The target was the mitochondrial alpha-ketoglutarate-dependent dioxygenase alkB homolog 7, from a fruit fly of the melanogaster group.

Target sequence: MLVLRRLASPGANFVGVRGRSLSLVEFAGQWSSLERRQFQANMRVICDFVTEKEEQRLIREIEPHISRLPYESSHWDDAIHGYREVERKKWTPHSRAVLDRVSREACGGHVLPFVHVLDLAEVGMVKPHVDSTRFCGHTIAGISLLSDCVMRLKRATKDTVGHSADVLLPRRSLYIMSHLARYEFTHEILVGEQSRFREYPVKRSRRISIICRTEP

The binder was a nanobody, which began as: QVQLVESGGGLVQAGDSLRLSCAASGRTSSLYVDGWFRQALGKEREFVAVISSSGGITYYTDSVKGRFTISRDNAKNTVYLQMNSLKPEDTAVYYCARNSGGLWSIDFGTKDFKYWGQGTQVTVSS

Numbering ran sequentially along each chain, without an antibody scheme. The target site combined strands bearing E85 to R88, H116 and R213 with loops bearing E72, W76, K89, F114 and D131 to C136. None of these nanobodies was made or assayed; all structures and outcomes were computed. Each round altered the reference, meaning the best design so far.

## Round 1: positions 30, 52 and 102

Given S30->I/S52->Y/G102->N, the variant was expected to bind far more weakly than the starting design. In CDR1, S30 had rested against target L69 and hydrogen-bonded to target E72 and the E85 backbone, while binder S52 and G102 grazed target E87. Larger side chains may have crowded this area, but no reliable pose emerged to show it.

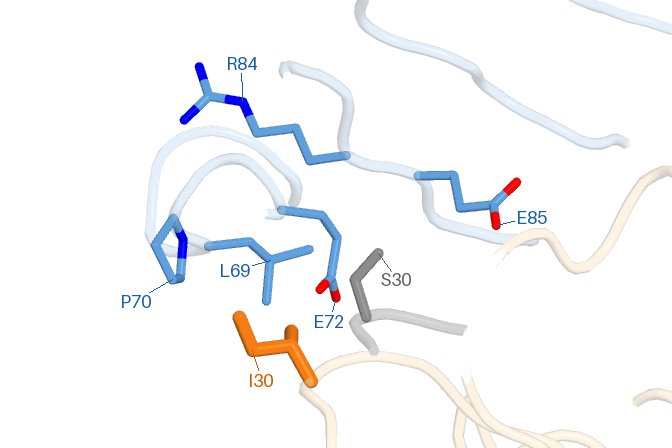
S30->I, with the old side chain gray, the new one orange, and target residues including L69, E72 and E85 blue. The close-ups each come from a single predicted structure, whose polar contacts are dashed; the text goes by what most predictions agree on, which may be fewer bonds.

## Round 2: positions 31 and 109

Next came L31->I/G109->D, which worsened predicted binding. Binder L31 had lain against target E85 and E87, whereas G109 in CDR3 had no lasting contact. Isoleucine branches closer to the backbone and aspartate adds charge, but the variant could not be placed confidently, leaving the cause open.

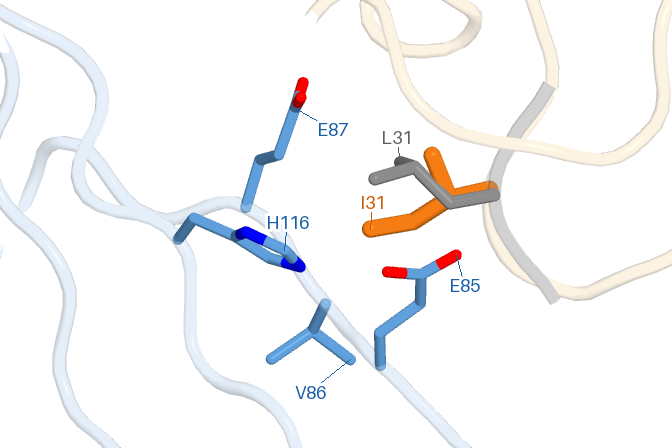
L31->I beside target E85, V86 and E87.

## Round 3: positions 55, 100 and 104

With G55->F/S100->G/W104->Y, the nanobody was predicted to bind far better, and it became the reference. In CDR2, F55 reached target E87, K89 and F114, where glycine had offered no side chain. In CDR3, Y104 kept tryptophan's contacts with target H116, R213 and the S132 backbone, adding packing against target E87 and F135 and a hydrogen bond to that glutamate.

Binder position 100 stayed unengaged, while binder D107 traded two hydrogen bonds for a salt bridge to target R134. Both new rings plausibly helped, though neither was tried alone.

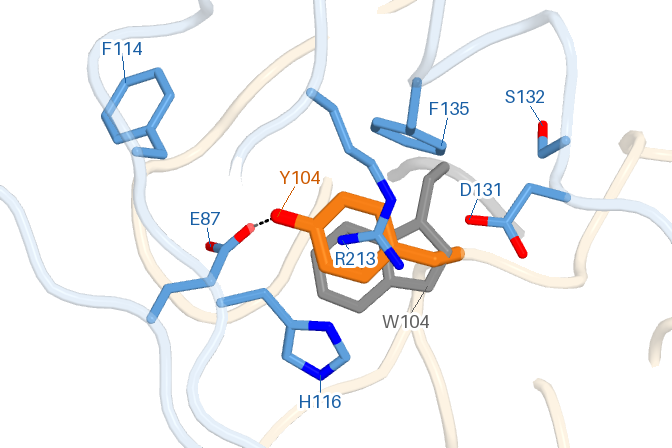
W104->Y among target E87, H116, S132, F135 and R213.

## Round 4: positions 27 and 101

The R27->K/G101->Y variant was expected to fall short of the new reference. Binder Y101 gained packing against target W76, H81, Y83 and V126, but the salt bridges from binder R27 to target E72 and binder D107 to target R134 disappeared. Lysine preserved the charge, yet perhaps lacked arginine's reach.

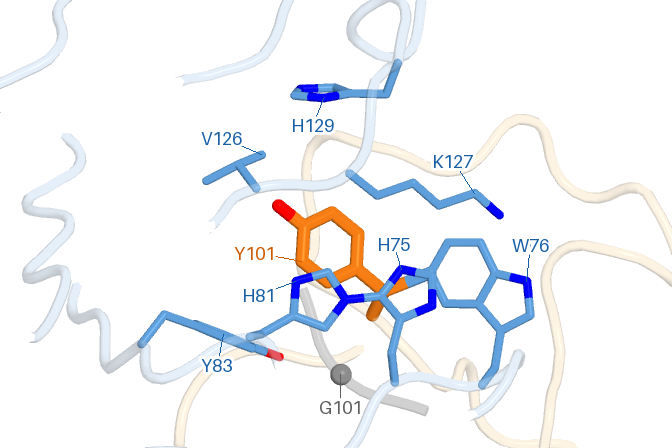
G101->Y near target W76, H81, Y83 and V126.

## Round 5: positions 29, 31 and 101

The replacements S29->G/L31->M/G101->I sharply reduced modelled binding. Binder M31 retained leucine's contacts along target E85 to E87, but binder G29 only brushed target E72, and binder I101 gained little. Binder S54 and I106 also lost their packing, and D107 its salt bridge, suggesting a widely loosened interface.

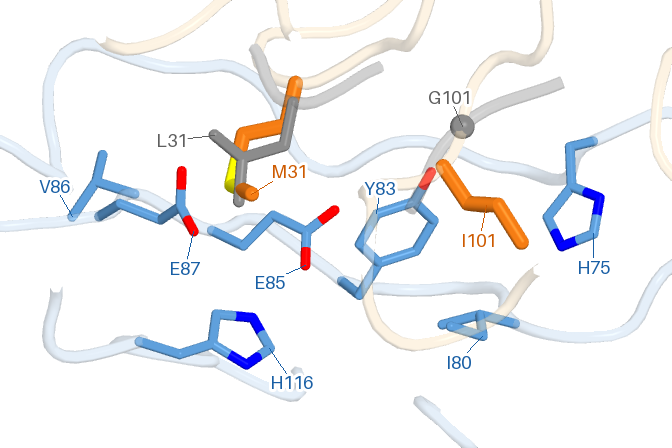
L31->M and G101->I beside target Y83, E85, V86 and E87.

## Round 6: positions 104 and 109

On receiving Y104->W/G109->L, the nanobody was predicted to bind worse. The restored tryptophan held target H116 and the S132 backbone but lacked tyrosine's contacts with target E87, F135 and R213. Since binder L109 made no steady contact, the result pointed toward a preference for tyrosine, without isolating it.

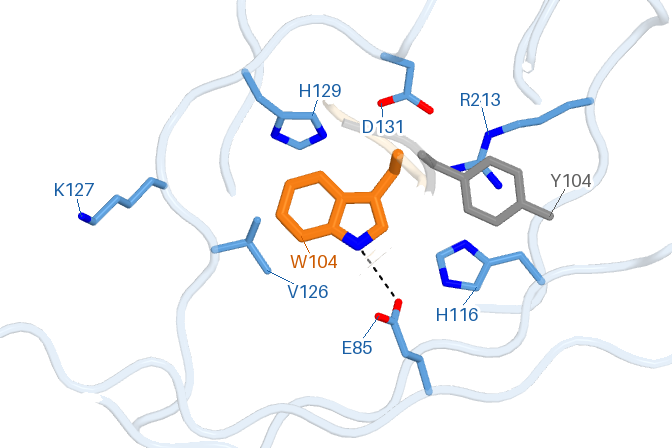
Y104->W near target E85, H116 and R213.

## Round 7: positions 55 and 102

Given F55->N/G102->N, expected affinity fell below that of the reference. Binder N55 still met target F114 but no longer target E87 or K89, consistent with a small amide covering less surface than a ring. Binder N102 also lost the hydrogen bond that glycine's backbone had made to target E85.

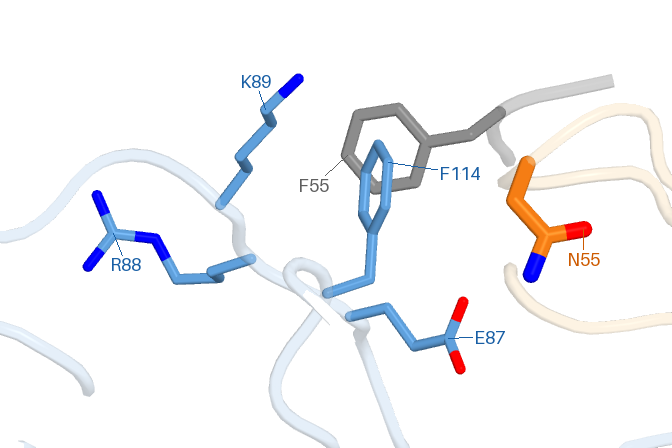
F55->N beside target E87, R88, K89 and F114.

## Round 8: positions 30, 59 and 104

The combination S30->A/Y59->F/Y104->D greatly weakened predicted binding and gave no trustworthy pose. All three original residues had formed hydrogen bonds: binder S30 to the target E85 backbone, binder Y59 to the target R134 backbone, and binder Y104 to target E87. Each replacement removed a hydroxyl, and aspartate may also have been repelled by the target's glutamates.

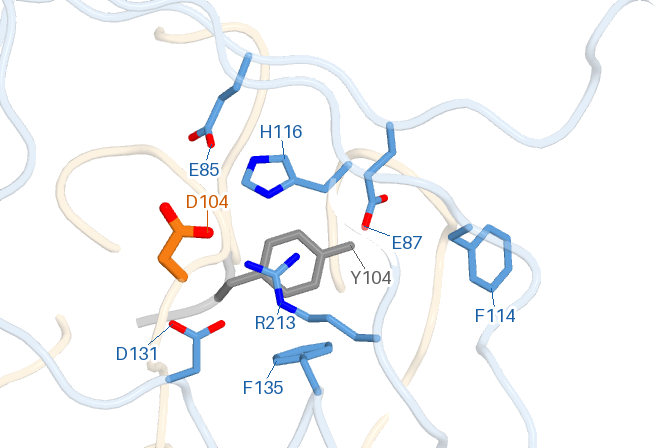
Y104->D, overlaid on the earlier pose, near target E85, E87, H116 and R213.

## Round 9: positions 31, 102 and 108

With L31->F/G102->N/F108->Y, the nanobody was expected to bind far worse. Binder L31 and G102 had sat against the target strand carrying E85, and binder F108 against target R134 and F135. Added bulk along the strand was a possible cause, but the variant's placement was too uncertain to tell.

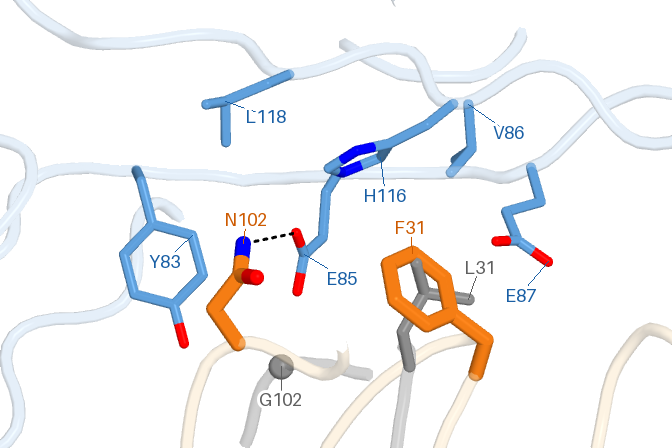
L31->F and G102->N near target Y83, E85, V86 and E87.

## Round 10: positions 99 and 108

Given N99->H/F108->G, both in CDR3, the variant was expected to surpass the reference in binding, and it was carried forward. Binder H99 settled against target W76, plausibly a favorable meeting of rings, while binder G108 largely withdrew from target R134 and F135.

The pose shifted. Target R134 now met the binder's framework residue F47 instead of its Y59, and hydrogen bonds formed from binder Y104 to target E85 and binder D107 to target S132. Removing the phenyl ring may have allowed this resettling, but the two replacements were not separated.

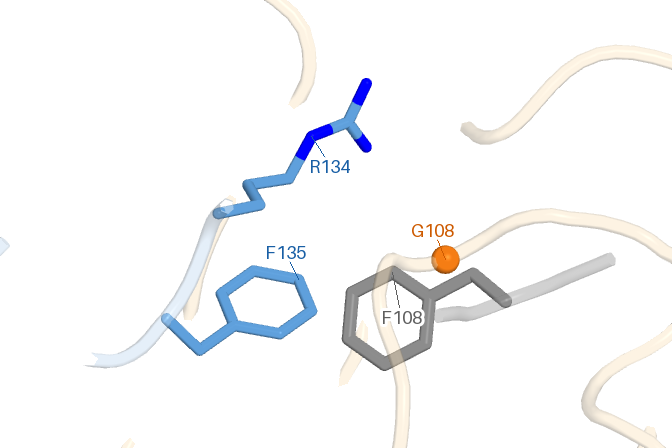
F108->G beside target R134 and F135.

## Round 11: positions 55, 100 and 101

Then came F55->W/G100->R/G101->L, which lowered computed affinity. Binder R100 gained a salt bridge to target E72, and binder L101 met target I80 and Y83. However, binder W55 lost target E87, binder K114 left target W76, and the backbone hydrogen bond from binder G100 to target H75 vanished. These losses may have outweighed the gains.

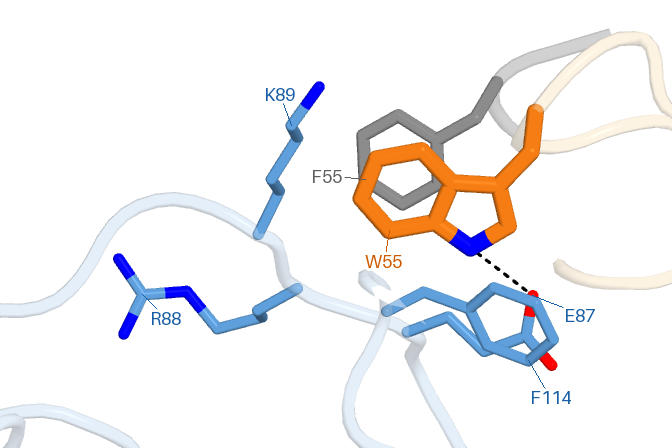
F55->W beside target E87, R88, K89 and F114.

## Round 12: positions 29, 102 and 104

Carrying S29->N/G102->H/Y104->N, the nanobody was predicted to bind less well. Binder position 29 remained peripheral, and binder H102 added a hydrogen bond to target E87. Binder N104, however, gave up tyrosine's hydrogen bond to target E85 and its packing against target H116, probably because it was too short.

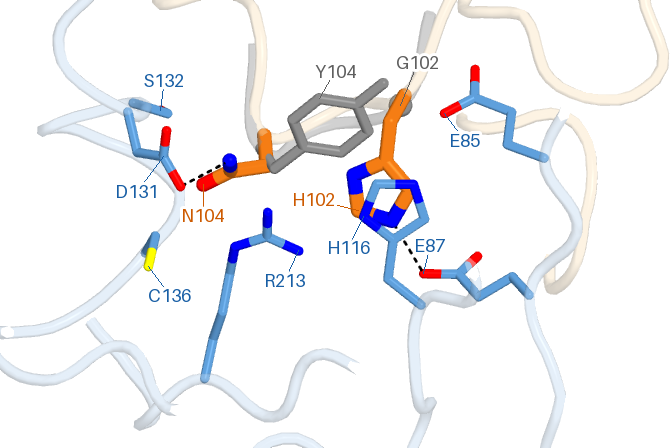
Y104->N and G102->H among target E85, E87, H116 and R213.

## Round 13: positions 27, 55 and 104

The R27->N/F55->Q/Y104->S variant was expected to trail the reference. Neutral N27 lost the salt bridge to target E72, and binder Q55 engaged target L112 and F114 while leaving target E87 to K89. Binder S104 kept the backbone bond to target S132 but missed target E85, H116 and R213, suggesting that this bond alone could not stand in for the ring.

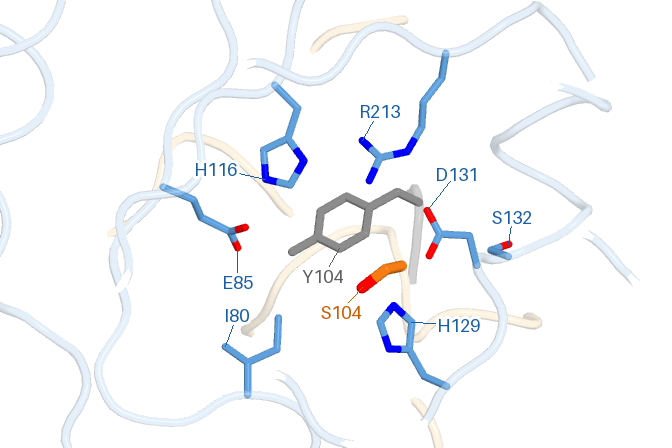
Y104->S near target E85, H116, D131, S132 and R213.

## Round 14: positions 107, 111 and 112

The CDR3 replacements D107->S/K111->R/D112->Q made predicted binding much worse. Binder D107 had anchored a hydrogen-bond network across target S132, T133 and R134, whereas serine merely skimmed target V130 and S132. The other two positions lost only glancing contact with target W76, so the missing carboxylate seemed the likeliest cause.

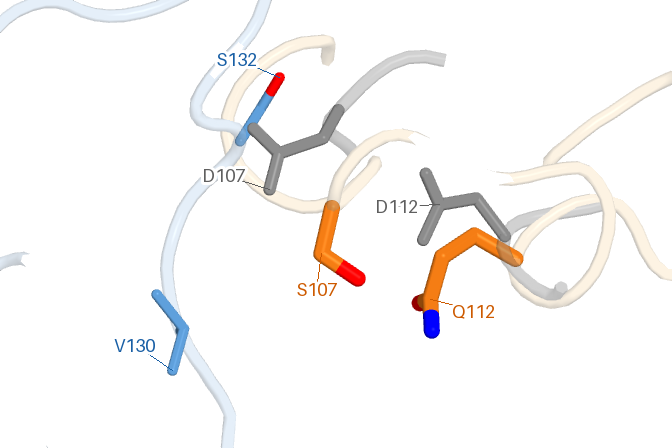
D107->S and D112->Q, with the old binder overlaid on the new pose and target V130 and S132 shown.

## Round 15: positions 99 and 107

With H99->F/D107->S, the nanobody was expected to bind more weakly. Binder F99 preserved the contact with target W76, but binder S107 retained only a backbone hydrogen bond to target R134. This again suggested that the target loop favored aspartate, whose two side-chain oxygens can accept several hydrogen bonds.

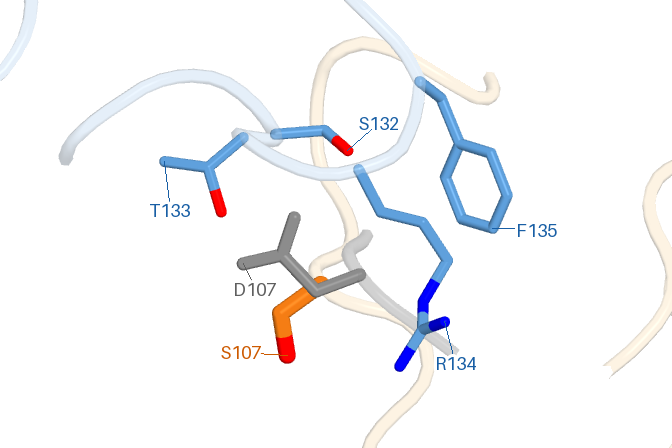
D107->S beside target S132, T133, R134 and F135.

## Round 16: positions 55 and 104

Given F55->W/Y104->F, predicted binding fell far short of the reference. Binder W55 held only target K89. Lacking a hydroxyl, binder F104 lost target E85 and H116 and met the more hydrophobic target L112, F135 and C136. Keeping both positions aromatic was apparently not enough.

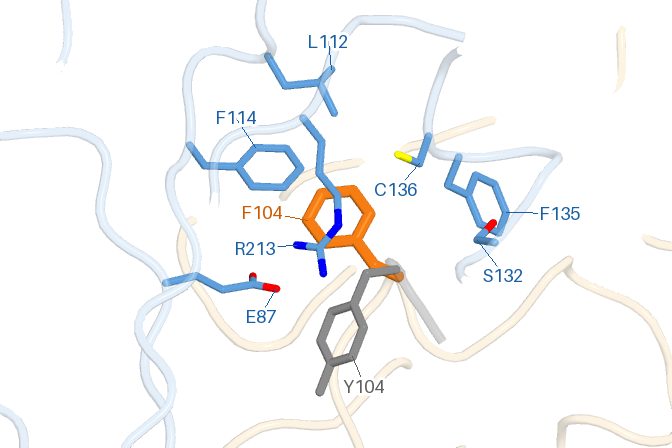
Y104->F among target L112, F135, C136 and R213.

## What the predictions favored

The best design came from round 10, carried G55->F/N99->H/S100->G/W104->Y/F108->G, and was predicted to bind far better than the start.

Its sequence was: QVQLVESGGGLVQAGDSLRLSCAASGRTSSLYVDGWFRQALGKEREFVAVISSSFGITYYTDSVKGRFTISRDNAKNTVYLQMNSLKPEDTAVYYCARHGGGLYSIDGGTKDFKYWGQGTQVTVSS

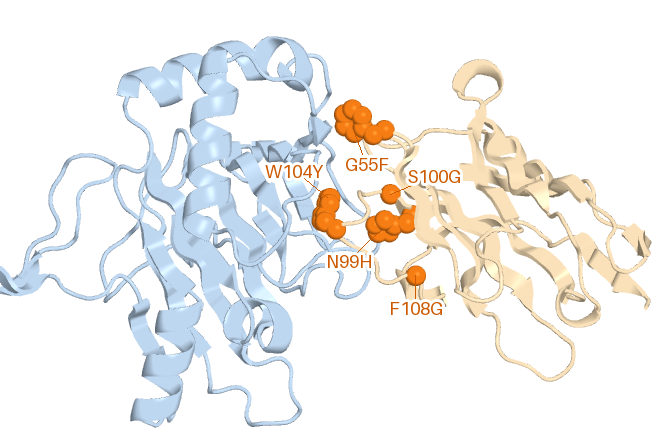
The final complex, with the target pale blue, the binder pale orange and the changed side chains as orange spheres.

Because replacements always came in groups, individual preferences remained inferences. The predictions favored phenylalanine at binder position 55, covering target E87 to K89 and F114, and tyrosine at binder position 104, combining packing against target H116 and R213 with a hydrogen bond to a target glutamate. They also favored aspartate at binder position 107, facing the target's S132 to R134 loop.

Support came from binder R27 pairing with target E72, binder S30 and L31 lying along the acidic strand, and binder H99 meeting target W76, in company with glycine at binder position 108. The changes to avoid, on this computed evidence, were enlarging the binder's glycines at 100 to 102, removing its charge at 107, and exchanging its F55 or Y104 for either smaller polar residues or other rings.